Editing an antibody against a Pseudomonas acetyltransferase

The surface this antibody covers is mostly helix, with a strand and some loops alongside, and it mixes oily side chains with charged ones. It belongs to a GCN5-related N-acetyltransferase from Pseudomonas, and the binder is an Fv, a pair of heavy-chain and light-chain variable domains.

The target: MFTHRPLEEKDVPLICELPQNADELFYMFPGATYPLTASQLGQALETRHDSTVIEMDGEVVGFANFSQCKFRGRCSLGNVIIAPKARSRGVGRFMITTMMGIAFDKHEATEMVASCYNHNVPGLLFYPRMGFRPFHIEEKRDKRGERVALIHLRLSGIDAEENMQDTQE

The starting design: VH: EVQLVQSGAEVKKPGSSVKVSCKASGGRFSRYTISWVRQAPGQGLEWMGGITLILGTTNYAQKFQGRVTITADESTSTAYMELSSLRSEDTAVYYCARGGRYSIDRLDSWGQGTLVTVSS VL: NFMLTQPHSVSESPGKTVTISCTRSSGGNIGDYLYWYQQRPGSAPTTVIYRYDQRASGVPDRFSGSIDSSSNSASLTISGLKTEDEADYYCQSYDESLQVIVFGGGTKLTVL

Folding the sequences together gives this model.
Amino acid sequence: MFTHRPLEEKDVPLICELPQNADELFYMFPGATYPLTASQLGQALETRHDSTVIEMDGEVVGFANFSQCKFRGRCSLGNVIIAPKARSRGVGRFMITTMMGIAFDKHEATEMVASCYNHNVPGLLFYPRMGFRPFHIEEKRDKRGERVALIHLRLSGIDAEENMQDTQE
Amino acid sequence: EVQLVQSGAEVKKPGSSVKVSCKASGGRFSRYTISWVRQAPGQGLEWMGGITLILGTTNYAQKFQGRVTITADESTSTAYMELSSLRSEDTAVYYCARGGRYSIDRLDSWGQGTLVTVSS
Amino acid sequence: NFMLTQPHSVSESPGKTVTISCTRSSGGNIGDYLYWYQQRPGSAPTTVIYRYDQRASGVPDRFSGSIDSSSNSASLTISGLKTEDEADYYCQSYDESLQVIVFGGGTKLTVL
């Protein structure tokens, strides 16, 4: 049902359509202005690592990459977005498990980090199920200038190997 | 510590199919990938395909696409490789091998091999 | 698909050093995914080197791996050769885009 592959240029317009509103875009790419354009995404991709698309029945339904990825160090998830029609079907688990393989196997990372804004309740509930644990809270401002909290969560390579429940759907 | 035990040797006729089993013990079956590699007499190693259990995905070498099917039964910790439309050049030793947890990018442990002979 | 090219055979005397090369034709960096396997006659392969330069458990330190990024090649070096090192050696890489494993053709090491 789900497959993954590296980003191809043809995917960029499709990924730009995944965020459905300004809030979803803010969670995915806070530096961008809704609607997400190929120019905005393309510019961000110049500094991203391992941009990965997720397909469901051959259709692009998810995207993620790393904003930072150091060999035998930390890999930081970024640009995480799932199409509305694919949500609650296990695509999030499939996508993050794929990125764990890139971090822990390809880059030999000691840890992965994800960041969620306080209003992103599904994200805040999802990452702990994957074994991520909160470790830092940072004050940020949204596009309207209002205070938001950015919760940083981490998953160590040791914890990823010991997490028996990460294959649960 | 993972041990991979394969089914016994088989003699097959051209045009038939063979299904080789690979039972894993030690470690957690669902936490690893399983690949199938064959070696014809006097020849090198040839990767056929693999299954990534944690993702539920399969990948096949282009040469075998359409003839090979790789499956797994987690309740018995057993992987299977079925090769159809057998030809004499399919005579080989077939190995299963455990790979990485998240991807089939390497092979850590190998089964003992299963000789499949295709002859009329 | 890319190809991995190895010499068909190499030989050297006990106590000496031998180097087996593995060259990637195109389509990526040799160092991203590179593994070495040893296969003695009648036996399944066993892993010697992970990640181009890391020895598998139980492998003597006289086995070492390296890469040369400029030529997109890897080398398996065996120093202090022993007769027990006589085997076939395969390099292996991974095509990340196609998600398939690629083997080199194998090198027969003879210890004279």

Every structure and binding outcome here is predicted from a modeled interface, not measured. Residues are numbered sequentially along each chain.

What happens on changing heavy-chain arginine 31 to lysine, in CDR-H1? Predicted binding is sharply reduced. Arg31 hydrogen-bonds to the backbone of target Glu161 and rests against target Met164, while the lysine candidate has no reliable placement. Both residues are positive, so arginine's reach or hydrogen-bonding geometry probably matters.

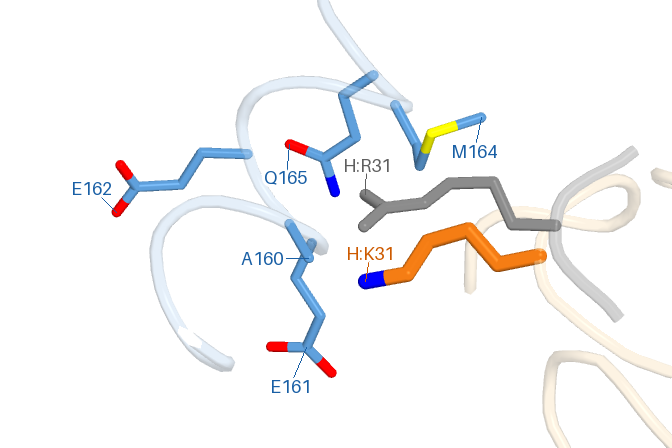
Heavy-chain arginine 31 (gray) to lysine (orange), with target residues including Glu161 and Met164 in blue. Only one of the repeated predictions is pictured each time, with dashes for its possible hydrogen bonds; a bond that most other predictions lack is treated as absent in the text.

How about heavy-chain threonine 57 to isoleucine, in CDR-H2? This candidate comes out ahead in the prediction and becomes the running best. Both side chains lie against target Phe94. Isoleucine keeps threonine's branched shape but replaces its hydroxyl with hydrocarbon, which likely suits the aromatic ring better.

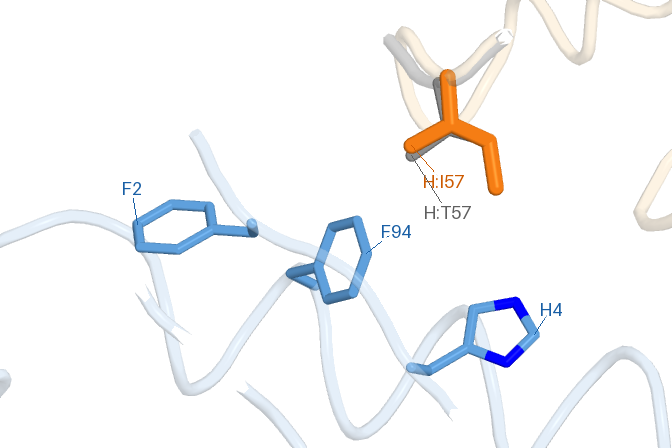
Heavy-chain threonine 57 to isoleucine, with target Phe2, His4 and Phe94.

What does heavy-chain serine 103 to leucine do in CDR-H3? It is predicted to be very damaging. Ser103 only grazes target Asp105, and the leucine candidate cannot be placed with confidence, so the contacts leave the drop unexplained.

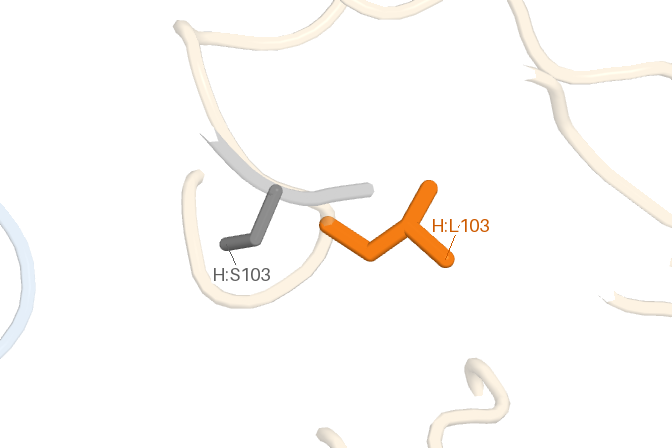
Heavy-chain serine 103 to leucine, with no target residue near enough to draw.

And if heavy-chain serine 103 to leucine is paired with isoleucine 54 to tyrosine, in CDR-H2? The pair ranks far worse. Ile54 touches target Thr97 and Met164 in the running best, but no dependable arrangement emerges after the edits. Since Leu103 alone also fares badly, this says little about the tyrosine.

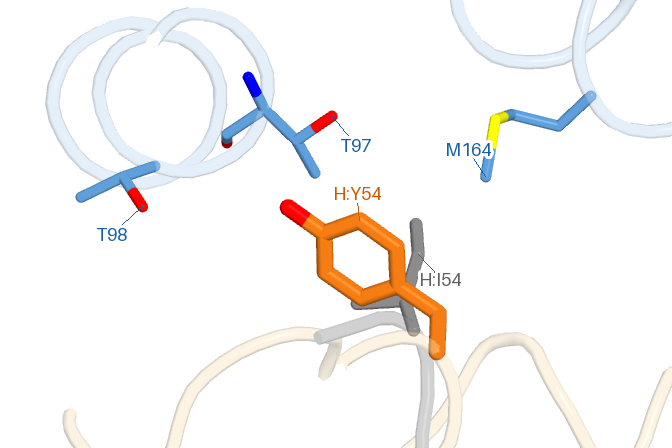
Heavy-chain isoleucine 54 to tyrosine, laid onto the earlier pose, with target Thr97, Thr98 and Met164.

What if heavy-chain serine 103 to leucine comes with heavy-chain aspartate 105 to tyrosine, also in CDR-H3, and light-chain glutamine 99 to asparagine, in CDR-L3? Predicted binding is improved, and all three edits enter the running best. Leu103 now settles against target Gly101 and Ile102, and its backbone hydrogen-bonds to target Asp105, as does that of heavy-chain Tyr102. The old heavy-chain aspartate has no steady contact, whereas Tyr105 leans on target Asp105 and bonds to its backbone.

Light-chain Asn99 keeps glutamine's bond to the backbone of target His4 but not to its side chain, and light-chain Arg51 loses a salt bridge to target Glu108. Removing a negative charge near an acidic target residue may help the loop seat its leucine, though no edit can take sole credit.

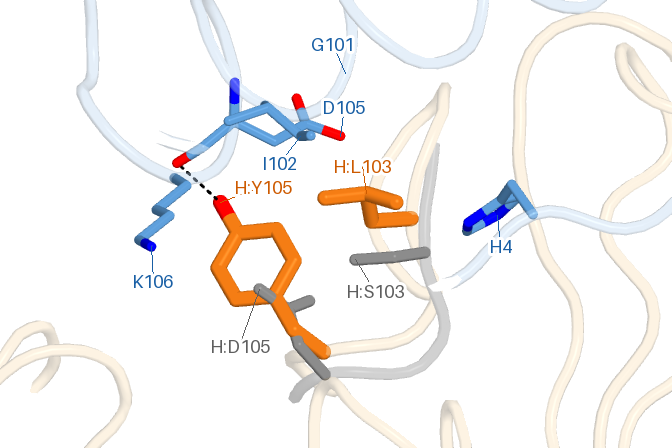
Heavy-chain serine 103 to leucine and aspartate 105 to tyrosine, with target Gly101, Ile102, Asp105 and Lys106.

What comes of heavy-chain glycine 100 to lysine (CDR-H3), with light-chain arginine 51 to glutamate (CDR-L2) and glutamate 96 to arginine (CDR-L3)? Together they are expected to reduce affinity greatly. Lys100 presses on target Asp105, which glycine only skims. Glu51 forms a salt bridge with target Lys106, replacing arginine's contacts with that residue's backbone and with target Phe71. Arg96 gives up glutamate's salt bridge to Lys106 and reaches target Pro6, Thr52 and Ile102. The new contacts apparently cannot make up for the old ones.

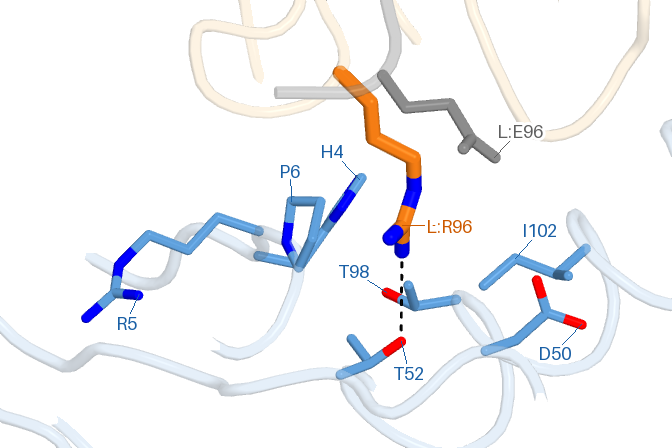
Light-chain glutamate 96 to arginine, with target residues including Pro6, Asp50, Thr52 and Ile102.

How do light-chain arginine 51 to leucine and glutamate 96 to tyrosine fare? They come out behind in the prediction. Leu51 sits against target Lys106 instead of Phe71, and Tyr96 lies along the target strand from His4 to Pro6. The binder shifts, and heavy-chain Ile54 leaves target Thr97. Losing the Glu96 salt bridge may contribute, but the rearrangement blurs the cause.

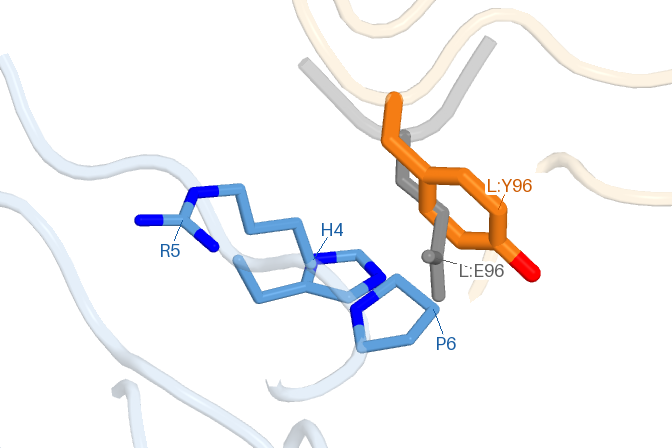
Light-chain glutamate 96 to tyrosine, with the old binder laid onto the new pose beside target His4, Arg5 and Pro6.

What about heavy-chain arginine 28 to asparagine (CDR-H1) and arginine 101 to isoleucine (CDR-H3), plus light-chain glutamate 96 to leucine? This candidate ranks far worse and has no trustworthy pose. Beforehand, Arg28 has no lasting contact and Arg101 only brushes target Asp105 and Ala160. Suspicion falls on Leu96, which cannot form a salt bridge with target Lys106, although the edits are not separated.

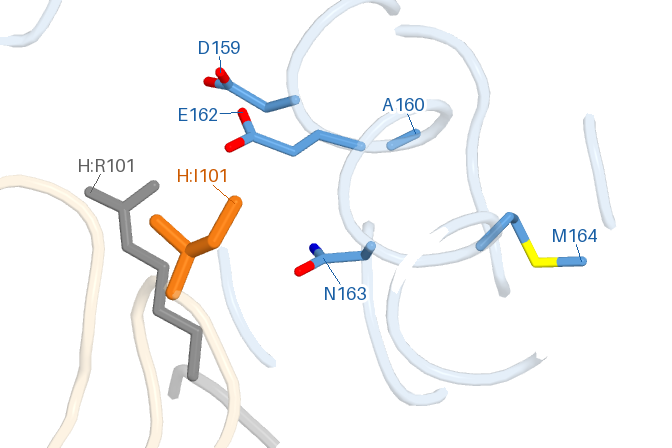
Heavy-chain arginine 101 to isoleucine, with target residues including Ala160 and Met164.

Within CDR-H3, what follows from heavy-chain tyrosine 102 to aspartate, leucine 103 to histidine and arginine 106 to asparagine? Predicted binding is greatly reduced, and the binder's position becomes uncertain. Arg106 scarcely meets the target, but Tyr102 and Leu103 together cover helical target residues Thr97, Met100, Gly101, Ile102 and Asp105. More polar replacements probably suit that patch poorly, and target Asp105 may repel the new aspartate.

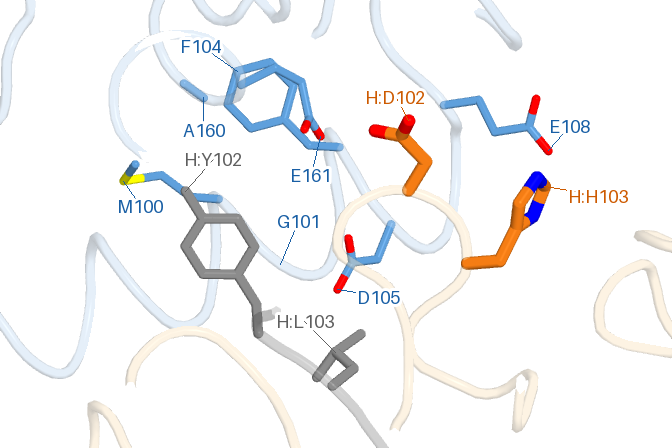
Heavy-chain tyrosine 102 to aspartate and leucine 103 to histidine, laid onto the earlier pose, with target Met100, Gly101 and Asp105.

Where do heavy-chain arginine 28 to phenylalanine, leucine 55 to valine (CDR-H2) and tyrosine 102 to isoleucine lead? The candidate falls far behind in the prediction, without a convincing pose. Arg28 has no steady contact to lose, but Leu55 normally rests on target Phe94 and Thr97, next to the patch under Tyr102. Valine and isoleucine are hydrophobic but smaller, and perhaps cannot span this surface.

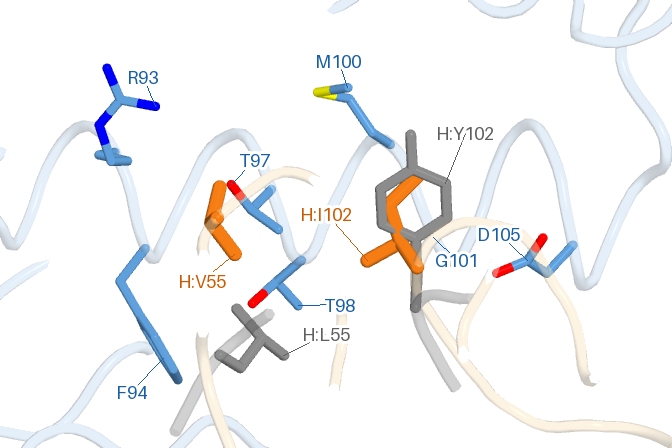
Heavy-chain tyrosine 102 to isoleucine and leucine 55 to valine, with target residues including Phe94, Thr97 and Met100.

What is the effect of heavy-chain leucine 53 to arginine and isoleucine 54 to tyrosine, both in CDR-H2? They are expected to enhance affinity greatly, and both join the running best. Tyr54 lies against target Met164, whereas Ile54 touches target Thr97, and aromatic rings often pair well with methionine. Arg53, like the leucine, has no steady partner, so contacts do not explain any part it plays.

Elsewhere, heavy-chain Arg106 replaces Tyr105 in bonding to the backbone of target Asp105. Light-chain Gln54 reaches target Phe71, while light-chain Arg51 loses its bond to target Lys106. The gain may reflect this wider adjustment as well as the new ring.

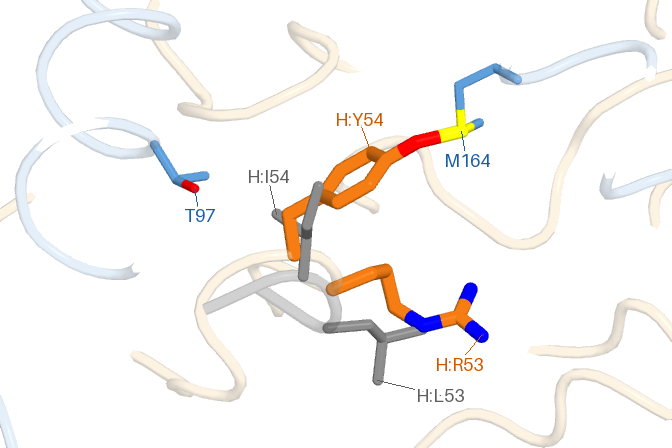
Heavy-chain isoleucine 54 to tyrosine and leucine 53 to arginine, with target Thr97 and Met164.

How does the design respond to heavy-chain arginine 101 to tyrosine and arginine 106 to leucine? It ranks far worse. In the running best, Arg101 now forms a salt bridge with target Glu161. Tyr101 loses this while keeping a backbone hydrogen bond to target Asp105, and Leu106 drops arginine's bond to that residue. Positive hydrogen-bond donors seem to suit this acidic region.

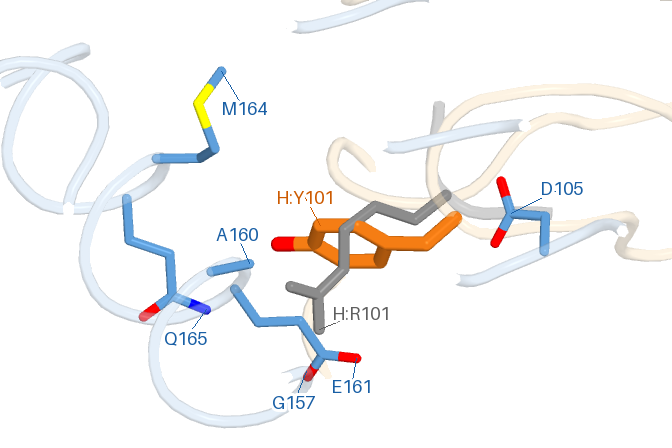
Heavy-chain arginine 101 to tyrosine, with target residues including Asp105 and Glu161.

What about light-chain glutamate 96 to tryptophan on its own? The edit is predicted to be highly damaging. Tryptophan touches target Pro6 and Lys106 but cannot keep the salt bridge to the lysine, and light-chain Gln54 slips off target Phe71. Every replacement tried here removes the negative charge and ranks worse, suggesting that the bridge outweighs any repulsion from nearby target Asp50.

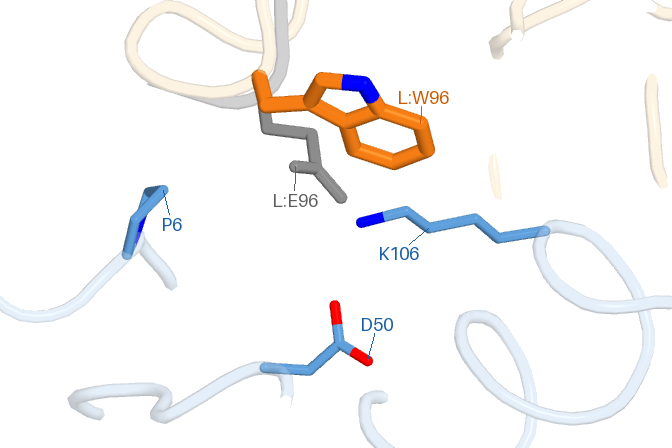
Light-chain glutamate 96 to tryptophan, with target Pro6, Asp50 and Lys106.

What happens with heavy-chain leucine 55 to asparagine and light-chain asparagine 99 back to glutamine? Predicted binding is much reduced. Gln99 regains a hydrogen bond to target His4, which Asn99 now hardly reaches, but polar Asn55 loses leucine's hold on target Phe94 and Thr97. That lost hydrophobic contact is the likelier cause.

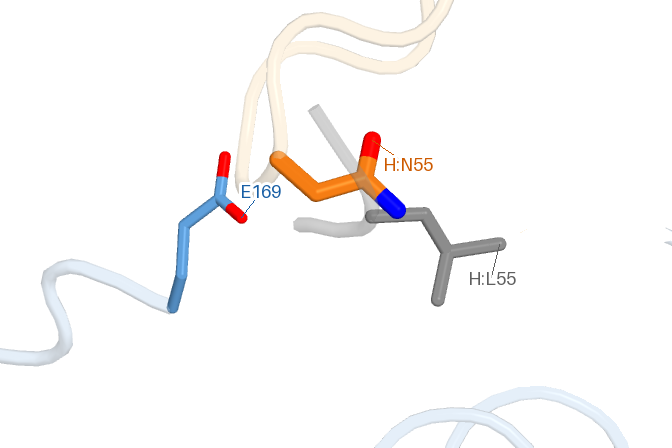
Heavy-chain leucine 55 to asparagine, with the old binder laid onto the new pose and target Glu169 drawn.

And heavy-chain leucine 103 to threonine with tyrosine 105 to alanine? This pair comes out far behind in the prediction. Thr103 keeps its contacts with target Gly101 and Asp105 but loses Thr98 and Ile102. Ala105 no longer covers target Asp105 and Lys106. Smaller side chains probably leave too much of the helix bare, despite a new salt bridge from heavy-chain Arg106 to target Glu108.

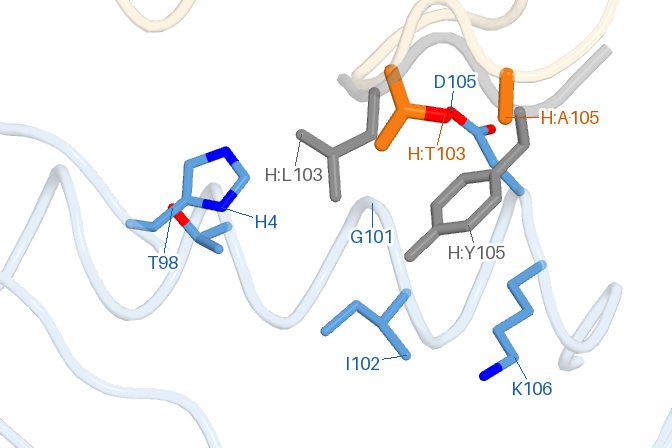
Heavy-chain leucine 103 to threonine and tyrosine 105 to alanine, with target residues including Thr98, Ile102, Asp105 and Lys106.

The overall best carries heavy-chain Arg53, Tyr54, Ile57, Leu103 and Tyr105, with light-chain Asn99. It ranks far better than the start, and its interface is predicted with confidence.

The final design: VH: EVQLVQSGAEVKKPGSSVKVSCKASGGRFSRYTISWVRQAPGQGLEWMGGITRYLGITNYAQKFQGRVTITADESTSTAYMELSSLRSEDTAVYYCARGGRYLIYRLDSWGQGTLVTVSS VL: NFMLTQPHSVSESPGKTVTISCTRSSGGNIGDYLYWYQQRPGSAPTTVIYRYDQRASGVPDRFSGSIDSSSNSASLTISGLKTEDEADYYCQSYDESLNVIVFGGGTKLTVL

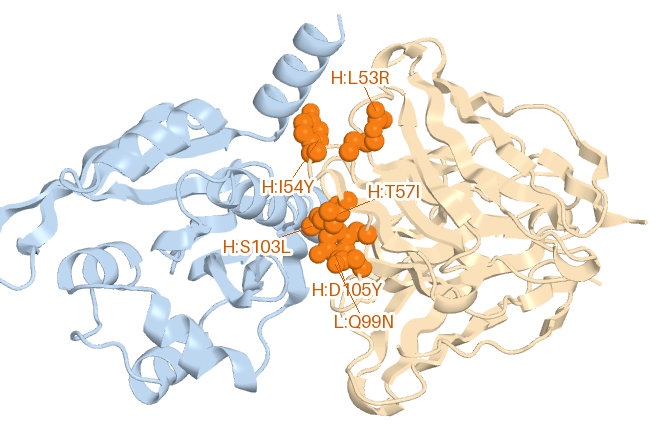
The final complex, with the target pale blue, the binder pale orange and side chains that differ from the start as orange spheres.

Against this target, the predictions favor generous hydrophobic and aromatic cover of the helices. Heavy-chain Leu55 and Ile57 meet target Phe94, heavy-chain Tyr102, Leu103 and Tyr105 follow the target from Thr97 to Lys106, and heavy-chain Tyr54 meets target Met164. Context matters, since Leu103 and Tyr54 rank well only in certain company.

Around that core, they favor complementary polar residues: light-chain Glu96 for target Lys106, and heavy-chain Arg101 and Arg106 near target Glu161 and Asp105. Arginine also ranks above lysine at heavy-chain position 31. The predictions argue against shrinking the core side chains, making them more polar, or trading the salt bridges to target Lys106 and Glu161 for bulk.